User: The target is a bacterial acyltransferase.

Target sequence: MYHNSYVYGDVQVGAHTWIGPFTLLEGSGGLTIGSYCSISAGTQIYTHDSVKWALSGGAAAYAQAPVVIGDCTYIGSQSVIAKGVTIGDHVVVGACSFVNRDLPPYTIAAGTPCRVIGQVQMIDGEIQLIYHKEQP

Starting minibinder sequence: DNARRQEISFAKGNPPILEIIIEDEKGNESKFKFEIKDEPQVQVFGGFRVEMKKDKDGNLSIKRFDAKTNKAFMSLKLSKEFVEDLQ

The two are predicted to dock like this:
Amino acid sequence: MYHNSYVYGDVQVGAHTWIGPFTLLEGSGGLTIGSYCSISAGTQIYTHDSVKWALSGGAAAYAQAPVVIGDCTYIGSQSVIAKGVTIGDHVVVGACSFVNRDLPPYTIAAGTPCRVIGQVQMIDGEIQLIYHKEQP
Amino acid sequence: DNARRQEISFAKGNPPILEIIIEDEKGNESKFKFEIKDEPQVQVFGGFRVEMKKDKDGNLSIKRFDAKTNKAFMSLKLSKEFVEDLQ
């Protein structure tokens, strides 16, 4: 079975976590991924950016900030996680999402940029996905 | 950093195989293949030094250095249970 990821910097991955193919784990600012996570194919996680470096013509340094992903969290395919984000436990991130802010535990989030669209609940030992009513 | 791309993959097995492909600034690729075992392992070629070892708790540590300067550029730590799932 073929399974590859690009890995840079400091990266820690917990027990029983699935790291999908074609993923980017960029840990120059420190990346911690918890246990029982699913990091779906094509997801890119950054712990730095070169925005001010580029805008300054190379005079400013790269910015770094750690990313932490908790336990039991699902990151949908082709998602991008920005530096400095903390994603809690039991979070669902929809496919093709840009996560540029922290996500509390037990939330469902999606979009570009990512917004909370629901909650994860345990009811009688069963996982339930409860979506918020969207307003036009 | 003397690498412009670094790719890691695993193959299930007994023992499992870890493969690292590192592309230098000129586009040359170096391929490092490790059988994941308890003994510490080091491979040096293509301008890179790659170390793999288990800590006292059984977690797997993989580190990559510039072979000339000995500066570290990658540290990947995988829980022992992650490694066990590869078998």
């Amino acid at each position: 079975m073929y399974h590859n990821s690009y890995v840079y910097g400091d990266v820690q991955v917990g027990a029983h976590t699935w790291i999908g193919p074609f993923t980017l784990l960029e840990g120059s600012g420190g990346l911690t991924i918890g246990s029982y996570c699913s990091i779906s194919a094509g997801t890119q996680i950054y712990t730095h950016d070169s925005v001010k470096w580029a805008l300054s013509g190379g005079a400013a340094a790269y910015a770094q900030a750690p990313v932490v992903i908790g336990d039991c969290t699902y990151i949908g395919s082709q998602s991008v996680i920005a530096k400095g984000v903390t994603i809690g436990d039991h979070v669902v991130v929809g496919a093709c999402s840009f996560v540029n802010r922290d996500l509390p535990p037990y939330t469902i989030a999606a979009g570009t940029p990512c917004r909370v669209i629901g909650q994860v609940q345990m009811i009688d030992g069963e996982i339930q996905l409860i979506y918020h009513k969207e307003q036009p | 950093d003397n690498a412009r791309r670094q790719e890691i993959s695993f193959a299930k097995g007994n023992p499992p195989i870890l493969e690292i492909i590192i592309e230098d600034e000129k586009g040359n690729e170096s391929k490092f293949k490790f059988e994941i075992k308890d003994e510490p392992q080091v491979q040096v070629f293509g301008g890179f030094r790659v170390e793999m070892k288990k800590d006292k708790d059984g977690n797997l540590s993989i580190k990559r250095f510039d072979a000339k300067t000995n500066k570290a550029f990658m540290s990947l730590k995988l829980s022992k249970e992650f490694v066990e799932d590869l078998q």

Expert: All structures and effects described here are model predictions, untested by experiment.

User: What's the likely effect of I8V with I21T in the binder?

Expert: Likely a gain in binding, so this variant becomes the baseline. In the binder's first strand, V8 keeps isoleucine's backbone hydrogen bond with target S5 and its packing against target V7. Binder position 21, in the second strand, has no lasting target contact either way. The contacts don't explain the gain.

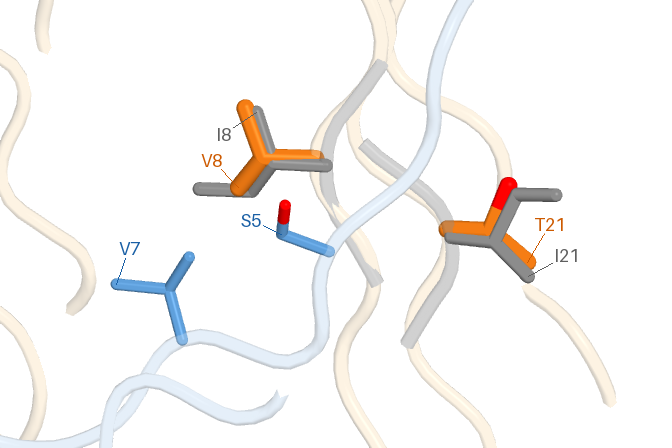
I8V and I21T with target S5 and V7, showing old side chains in gray, new ones in orange and target residues in blue. Here and below, any dashes link polar atoms that lie close in one sampled model; the text goes by what most predictions agree on, which may be fewer bonds.

User: How does the S79A variant stack up against the baseline?

Expert: Far ahead in predicted binding, and it is carried forward. This loop residue loses its hydrogen bonds to the backbone of target G14 and A15, but still rests against both and keeps its backbone bond with target V13. Binder Q6 also gains contact with target Y8. A small nonpolar side chain may suit this spot better than a hydroxyl, which is costly to strip of water.

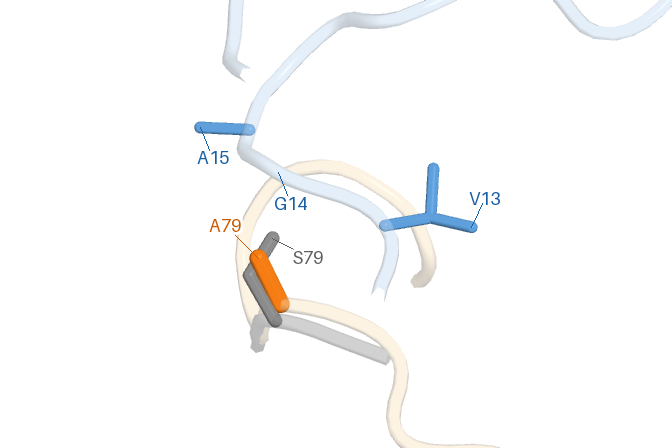
S79A with target V13, G14 and A15.

User: Is binding increased, decreased or unchanged by E7D with E81D?

Expert: Sharply decreased, the predictions say. In the first strand, D7 still touches target Y6 but loses glutamate's hydrogen bond and packing with target N4. In the helix, D81 keeps target H16 but loses A15, and binder F82 leaves target T17. Both substitutions preserve charge, so shorter reach may be the problem.

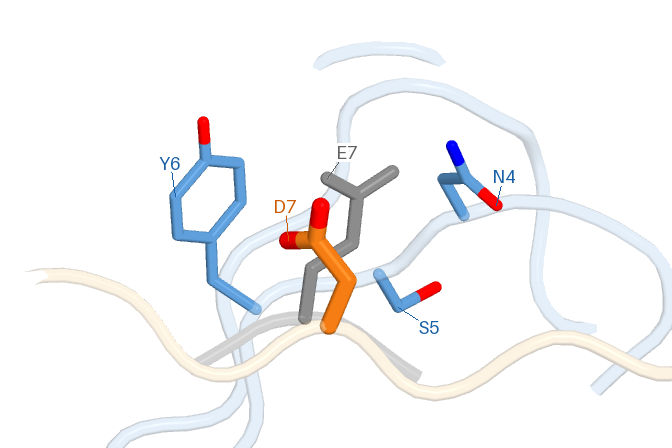
E7D with target N4, S5 and Y6.

User: Sort E7R with L86N: stronger binder, weaker binder or no change?

Expert: A much weaker predicted binder. Before, E7 hydrogen-bonds to target N4 and lies against Y6, while the binder's helical L86 only grazes target H3. The variant cannot be placed reliably on the target, so its contacts are unknown and neither substitution can be singled out.

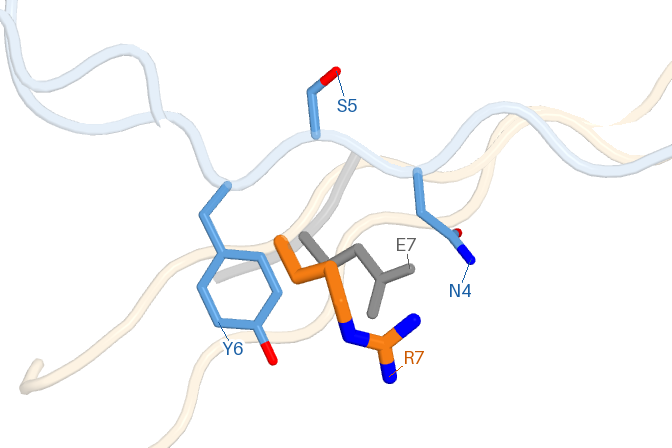
E7R with target N4, S5 and Y6.

User: What is E81L likely to do?

Expert: Likely a large loss in binding. Leucine touches target A15 and H16 as glutamate does, but neighboring binder F82 loses contact with target I19. The acid may suit the nearby histidine better, or leucine may shift how the helix sits.

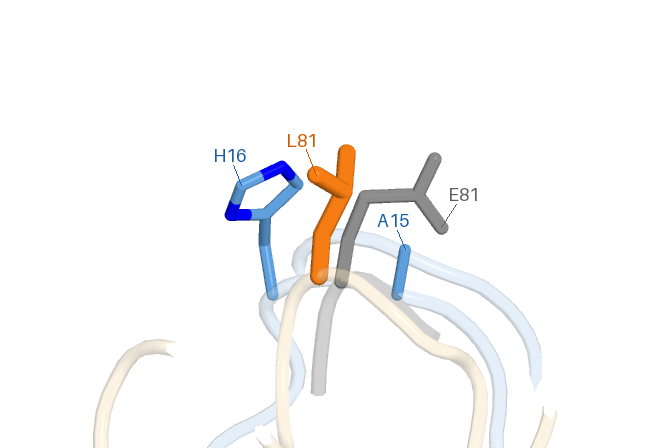
E81L with target A15 and H16.

User: How does R4V compare with the baseline?

Expert: Roughly level in predicted binding, so R4 stays. Arginine and valine both merely brush target Y8, suggesting that this first-strand side chain contributes little.

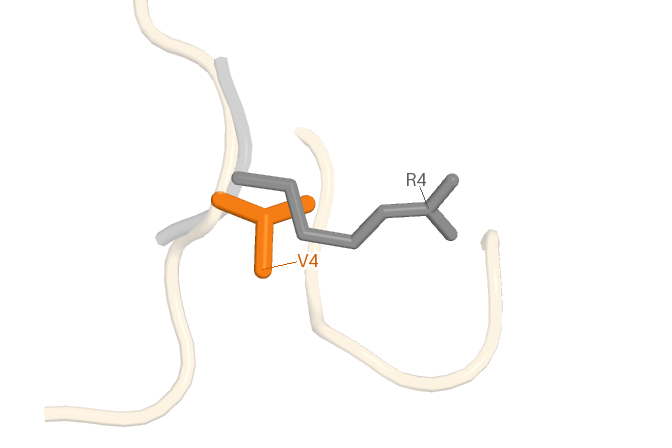
R4V, with no target residue near enough to draw.

User: Classify the effect of F10I with A79L on binding.

Expert: Greatly decreased, as modelled. In the first strand, I10 retains the backbone bond with target H3 but loses phenylalanine's packing there. L79 stays bonded to target V13 and against G14, trading A15 for Q12. Binder S75 gains contact with target D10, while binder Q6 and F82 lose target Y8 and I19, respectively. Either the missing ring or the bulkier loop residue could be responsible.

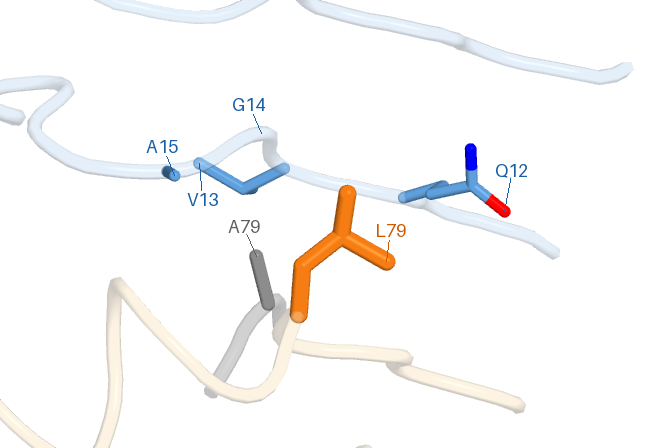
A79L with target Q12, V13, G14 and A15.

User: Does Q6E with L86F give a stronger binder, a weaker one or no change?

Expert: A much weaker one is predicted. E6 keeps its backbone pairing with target V7 but loses glutamine's additional bond to that backbone and its contact with target Y8. This may matter because charged glutamate, unlike glutamine, cannot donate a side-chain hydrogen bond. F86 meets target H3 more fully than leucine does, without rescuing the pair.

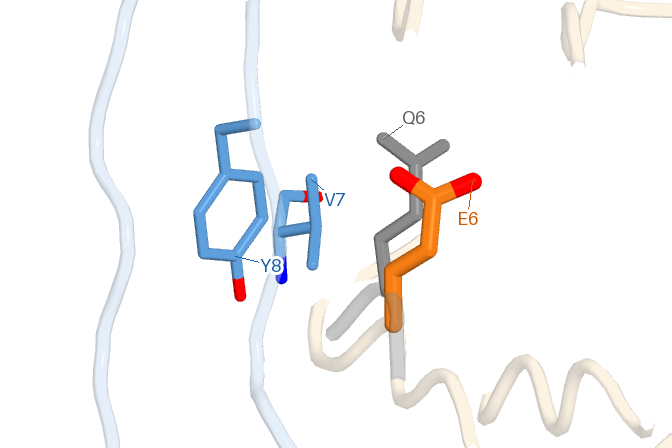
Q6E with target V7 and Y8.

User: What's the likely effect of K12D with L86M?

Expert: Likely a large drop in binding, although both positions gain contact. In a binder loop, D12 hydrogen-bonds to the backbone of target M1, which lysine only skims. M86 settles against target H3, which leucine hardly reaches. These contacts leave the loss unexplained.

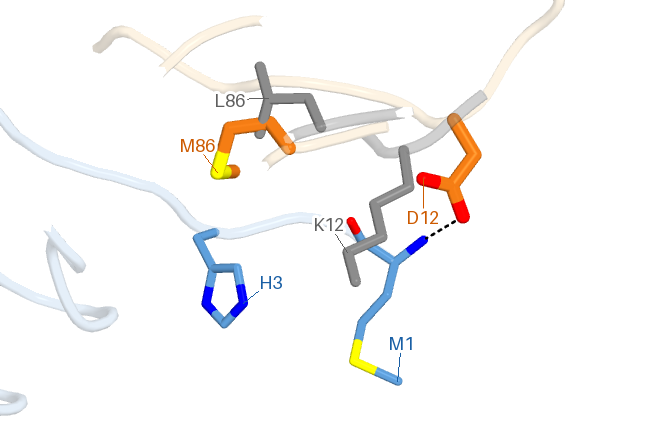
L86M and K12D with target M1 and H3.

User: Where does F10D stand against the baseline?

Expert: Far behind in predicted binding. F10 both pairs with the backbone of target H3 and leans on that residue, whereas the aspartate variant has no dependable bound arrangement. A short, charged group probably cannot replace the ring's broad nonpolar surface.

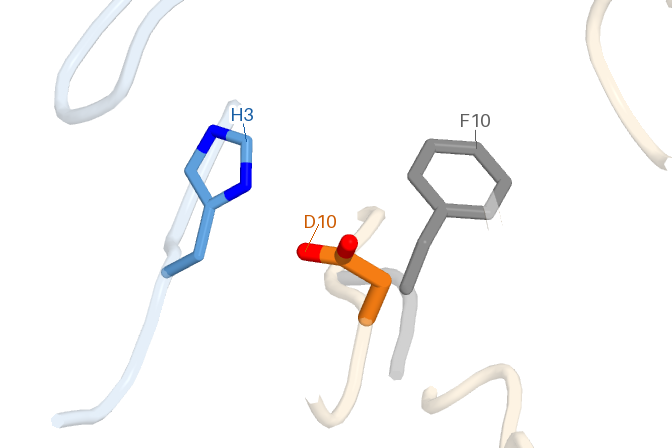
F10D with target H3.

User: Would R5L with D85H increase binding, decrease it or leave it unchanged?

Expert: A steep decrease is expected. In the first strand, R5 lies against target Y6, while L5 only grazes target Y8. In the helix, H85 exchanges aspartate's hydrogen bond to target H16 for contact with target W18, and binder F82 loses target V13 and T17. Either disturbed region could account for the result.

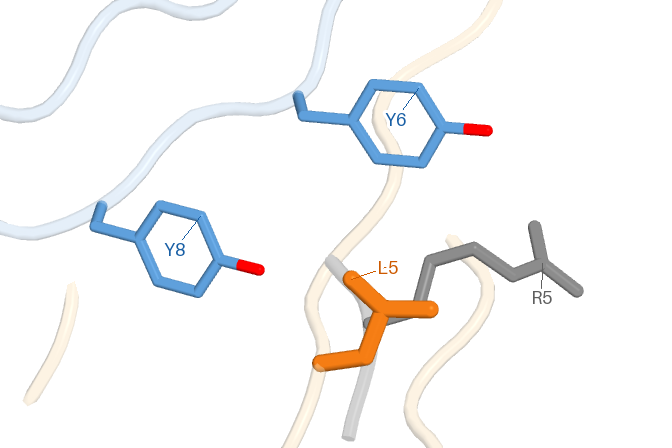
R5L with target Y6 and Y8.

User: Which bin fits Q6L with V8I: stronger, weaker or no change?

Expert: Much weaker, by prediction. L6 keeps the backbone pairing with target V7 but loses the extra hydrogen bond and the contact with target Y8. I8 makes the same contacts as valine. Binder R5, S9 and M74 gain interactions with target Y8, N4 and G9, respectively, while binder F73 loses its backbone bond with target G9. The resemblance to Q6E suggests that glutamine's amide matters, though neither variant isolates it.

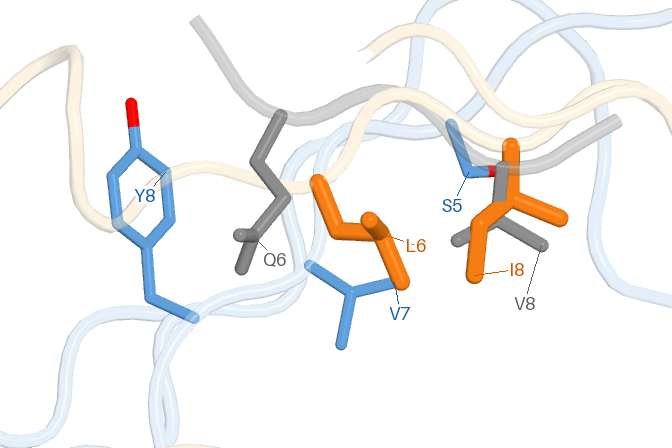
V8I and Q6L with target S5, V7 and Y8.

User: What effect is F10R likely to have?

Expert: Likely a large loss in binding. Arginine preserves the backbone bond with target H3 but not the packing, and a new backbone bond from binder R4 to target Y8 doesn't compensate. Together with the isoleucine and aspartate variants, this points to a role for the aromatic ring.

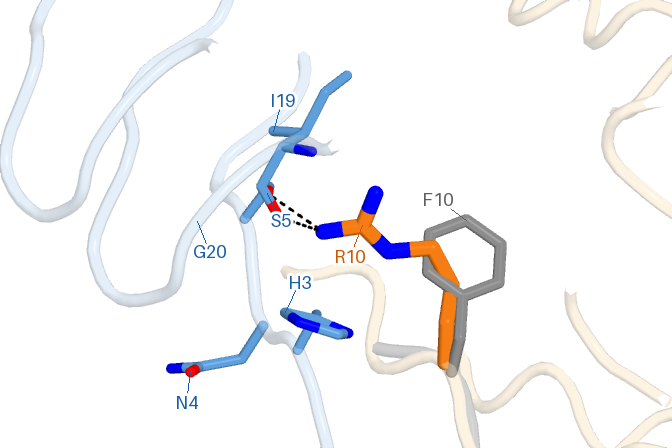
F10R with target H3, N4, S5, I19 and G20.

User: How does V8E measure up to the baseline?

Expert: Far behind on computed binding. V8 pairs with the backbone of target S5 and nestles against target V7, but with glutamate no reliable complex emerges. Burying a charge beside that nonpolar target residue is a plausible cause.

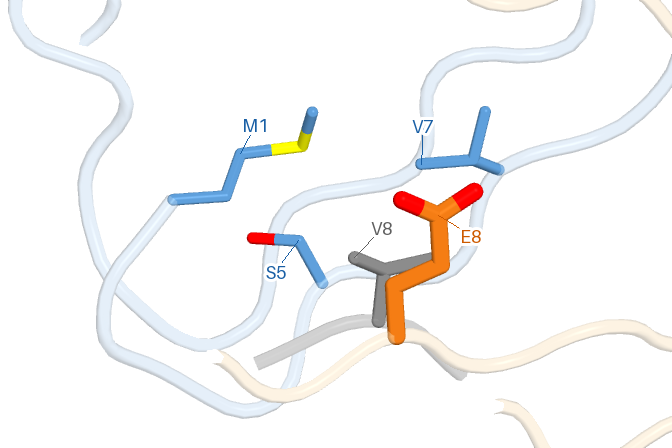
V8E with target M1, S5 and V7.

User: Classify E19T with M52Q: is binding increased, decreased or unchanged?

Expert: Increased in the predictions, making this the new baseline. These positions lie in the binder's second and fifth strands, and neither touches the target consistently before or after. The benefit may come through the binder's own fold, but the contacts offer no explanation.

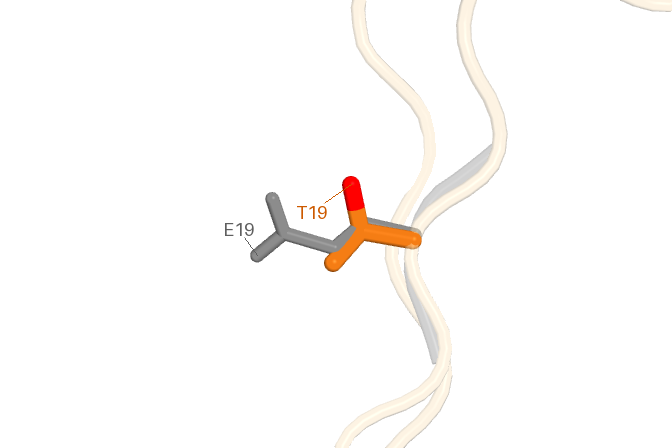
E19T, with no target residue near enough to draw.

User: Sort E7R with D85A as stronger, weaker or no change.

Expert: Predicted to be much weaker, so the baseline stays. There, E7 now only rests against target Y6, and D85 hydrogen-bonds to target H16. The variant has no trustworthy placement. Alanine cannot make that side-chain bond, and both variants containing E7R fare badly, but the charge reversal never appears alone.

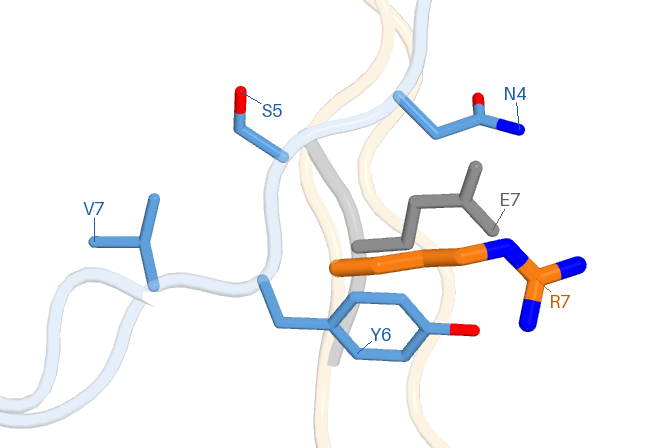
E7R with target N4, S5, Y6 and V7.

User: Which design comes out best, and what does this target want?

Expert: The best carries I8V, E19T, I21T, M52Q and S79A. It is predicted to bind far better than the start, with a confidently modelled interface.

Its sequence: DNARRQEVSFAKGNPPILTITIEDEKGNESKFKFEIKDEPQVQVFGGFRVEQKKDKDGNLSIKRFDAKTNKAFMSLKLAKEFVEDLQ

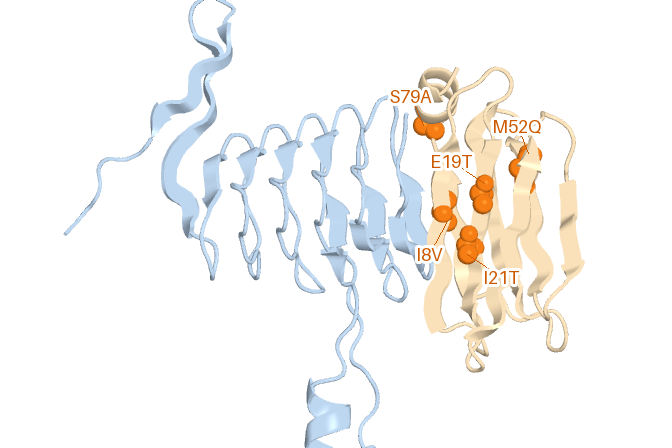
The whole final complex, with the target in pale blue, the binder in pale orange and side chains that differ from the start as orange spheres.

The predictions favor two binder strands pairing with the target's backbone: Q6 and V8 with target V7 and S5, and F73, S75 and K77 with target G9, V11 and V13. Nonpolar binder V8, M74, L76, L78 and F82 cover the target's valines.

Single substitutions give the clearest preferences in the binder: alanine at 79 beside target G14 and A15, phenylalanine at 10, glutamate at 81 beside target H16, and a nonpolar residue at 8. Paired substitutions more tentatively support keeping R5 and E7 against target Y6, Q6 bonded to target V7, and D85 bonded to target H16.

The predictions disfavor charge at binder positions 8 and 10, leucine at 81 and, less certainly, bulk at 79, arginine at 7 or shorter acids at 7 and 81. Added contacts alone do not guarantee better predicted binding.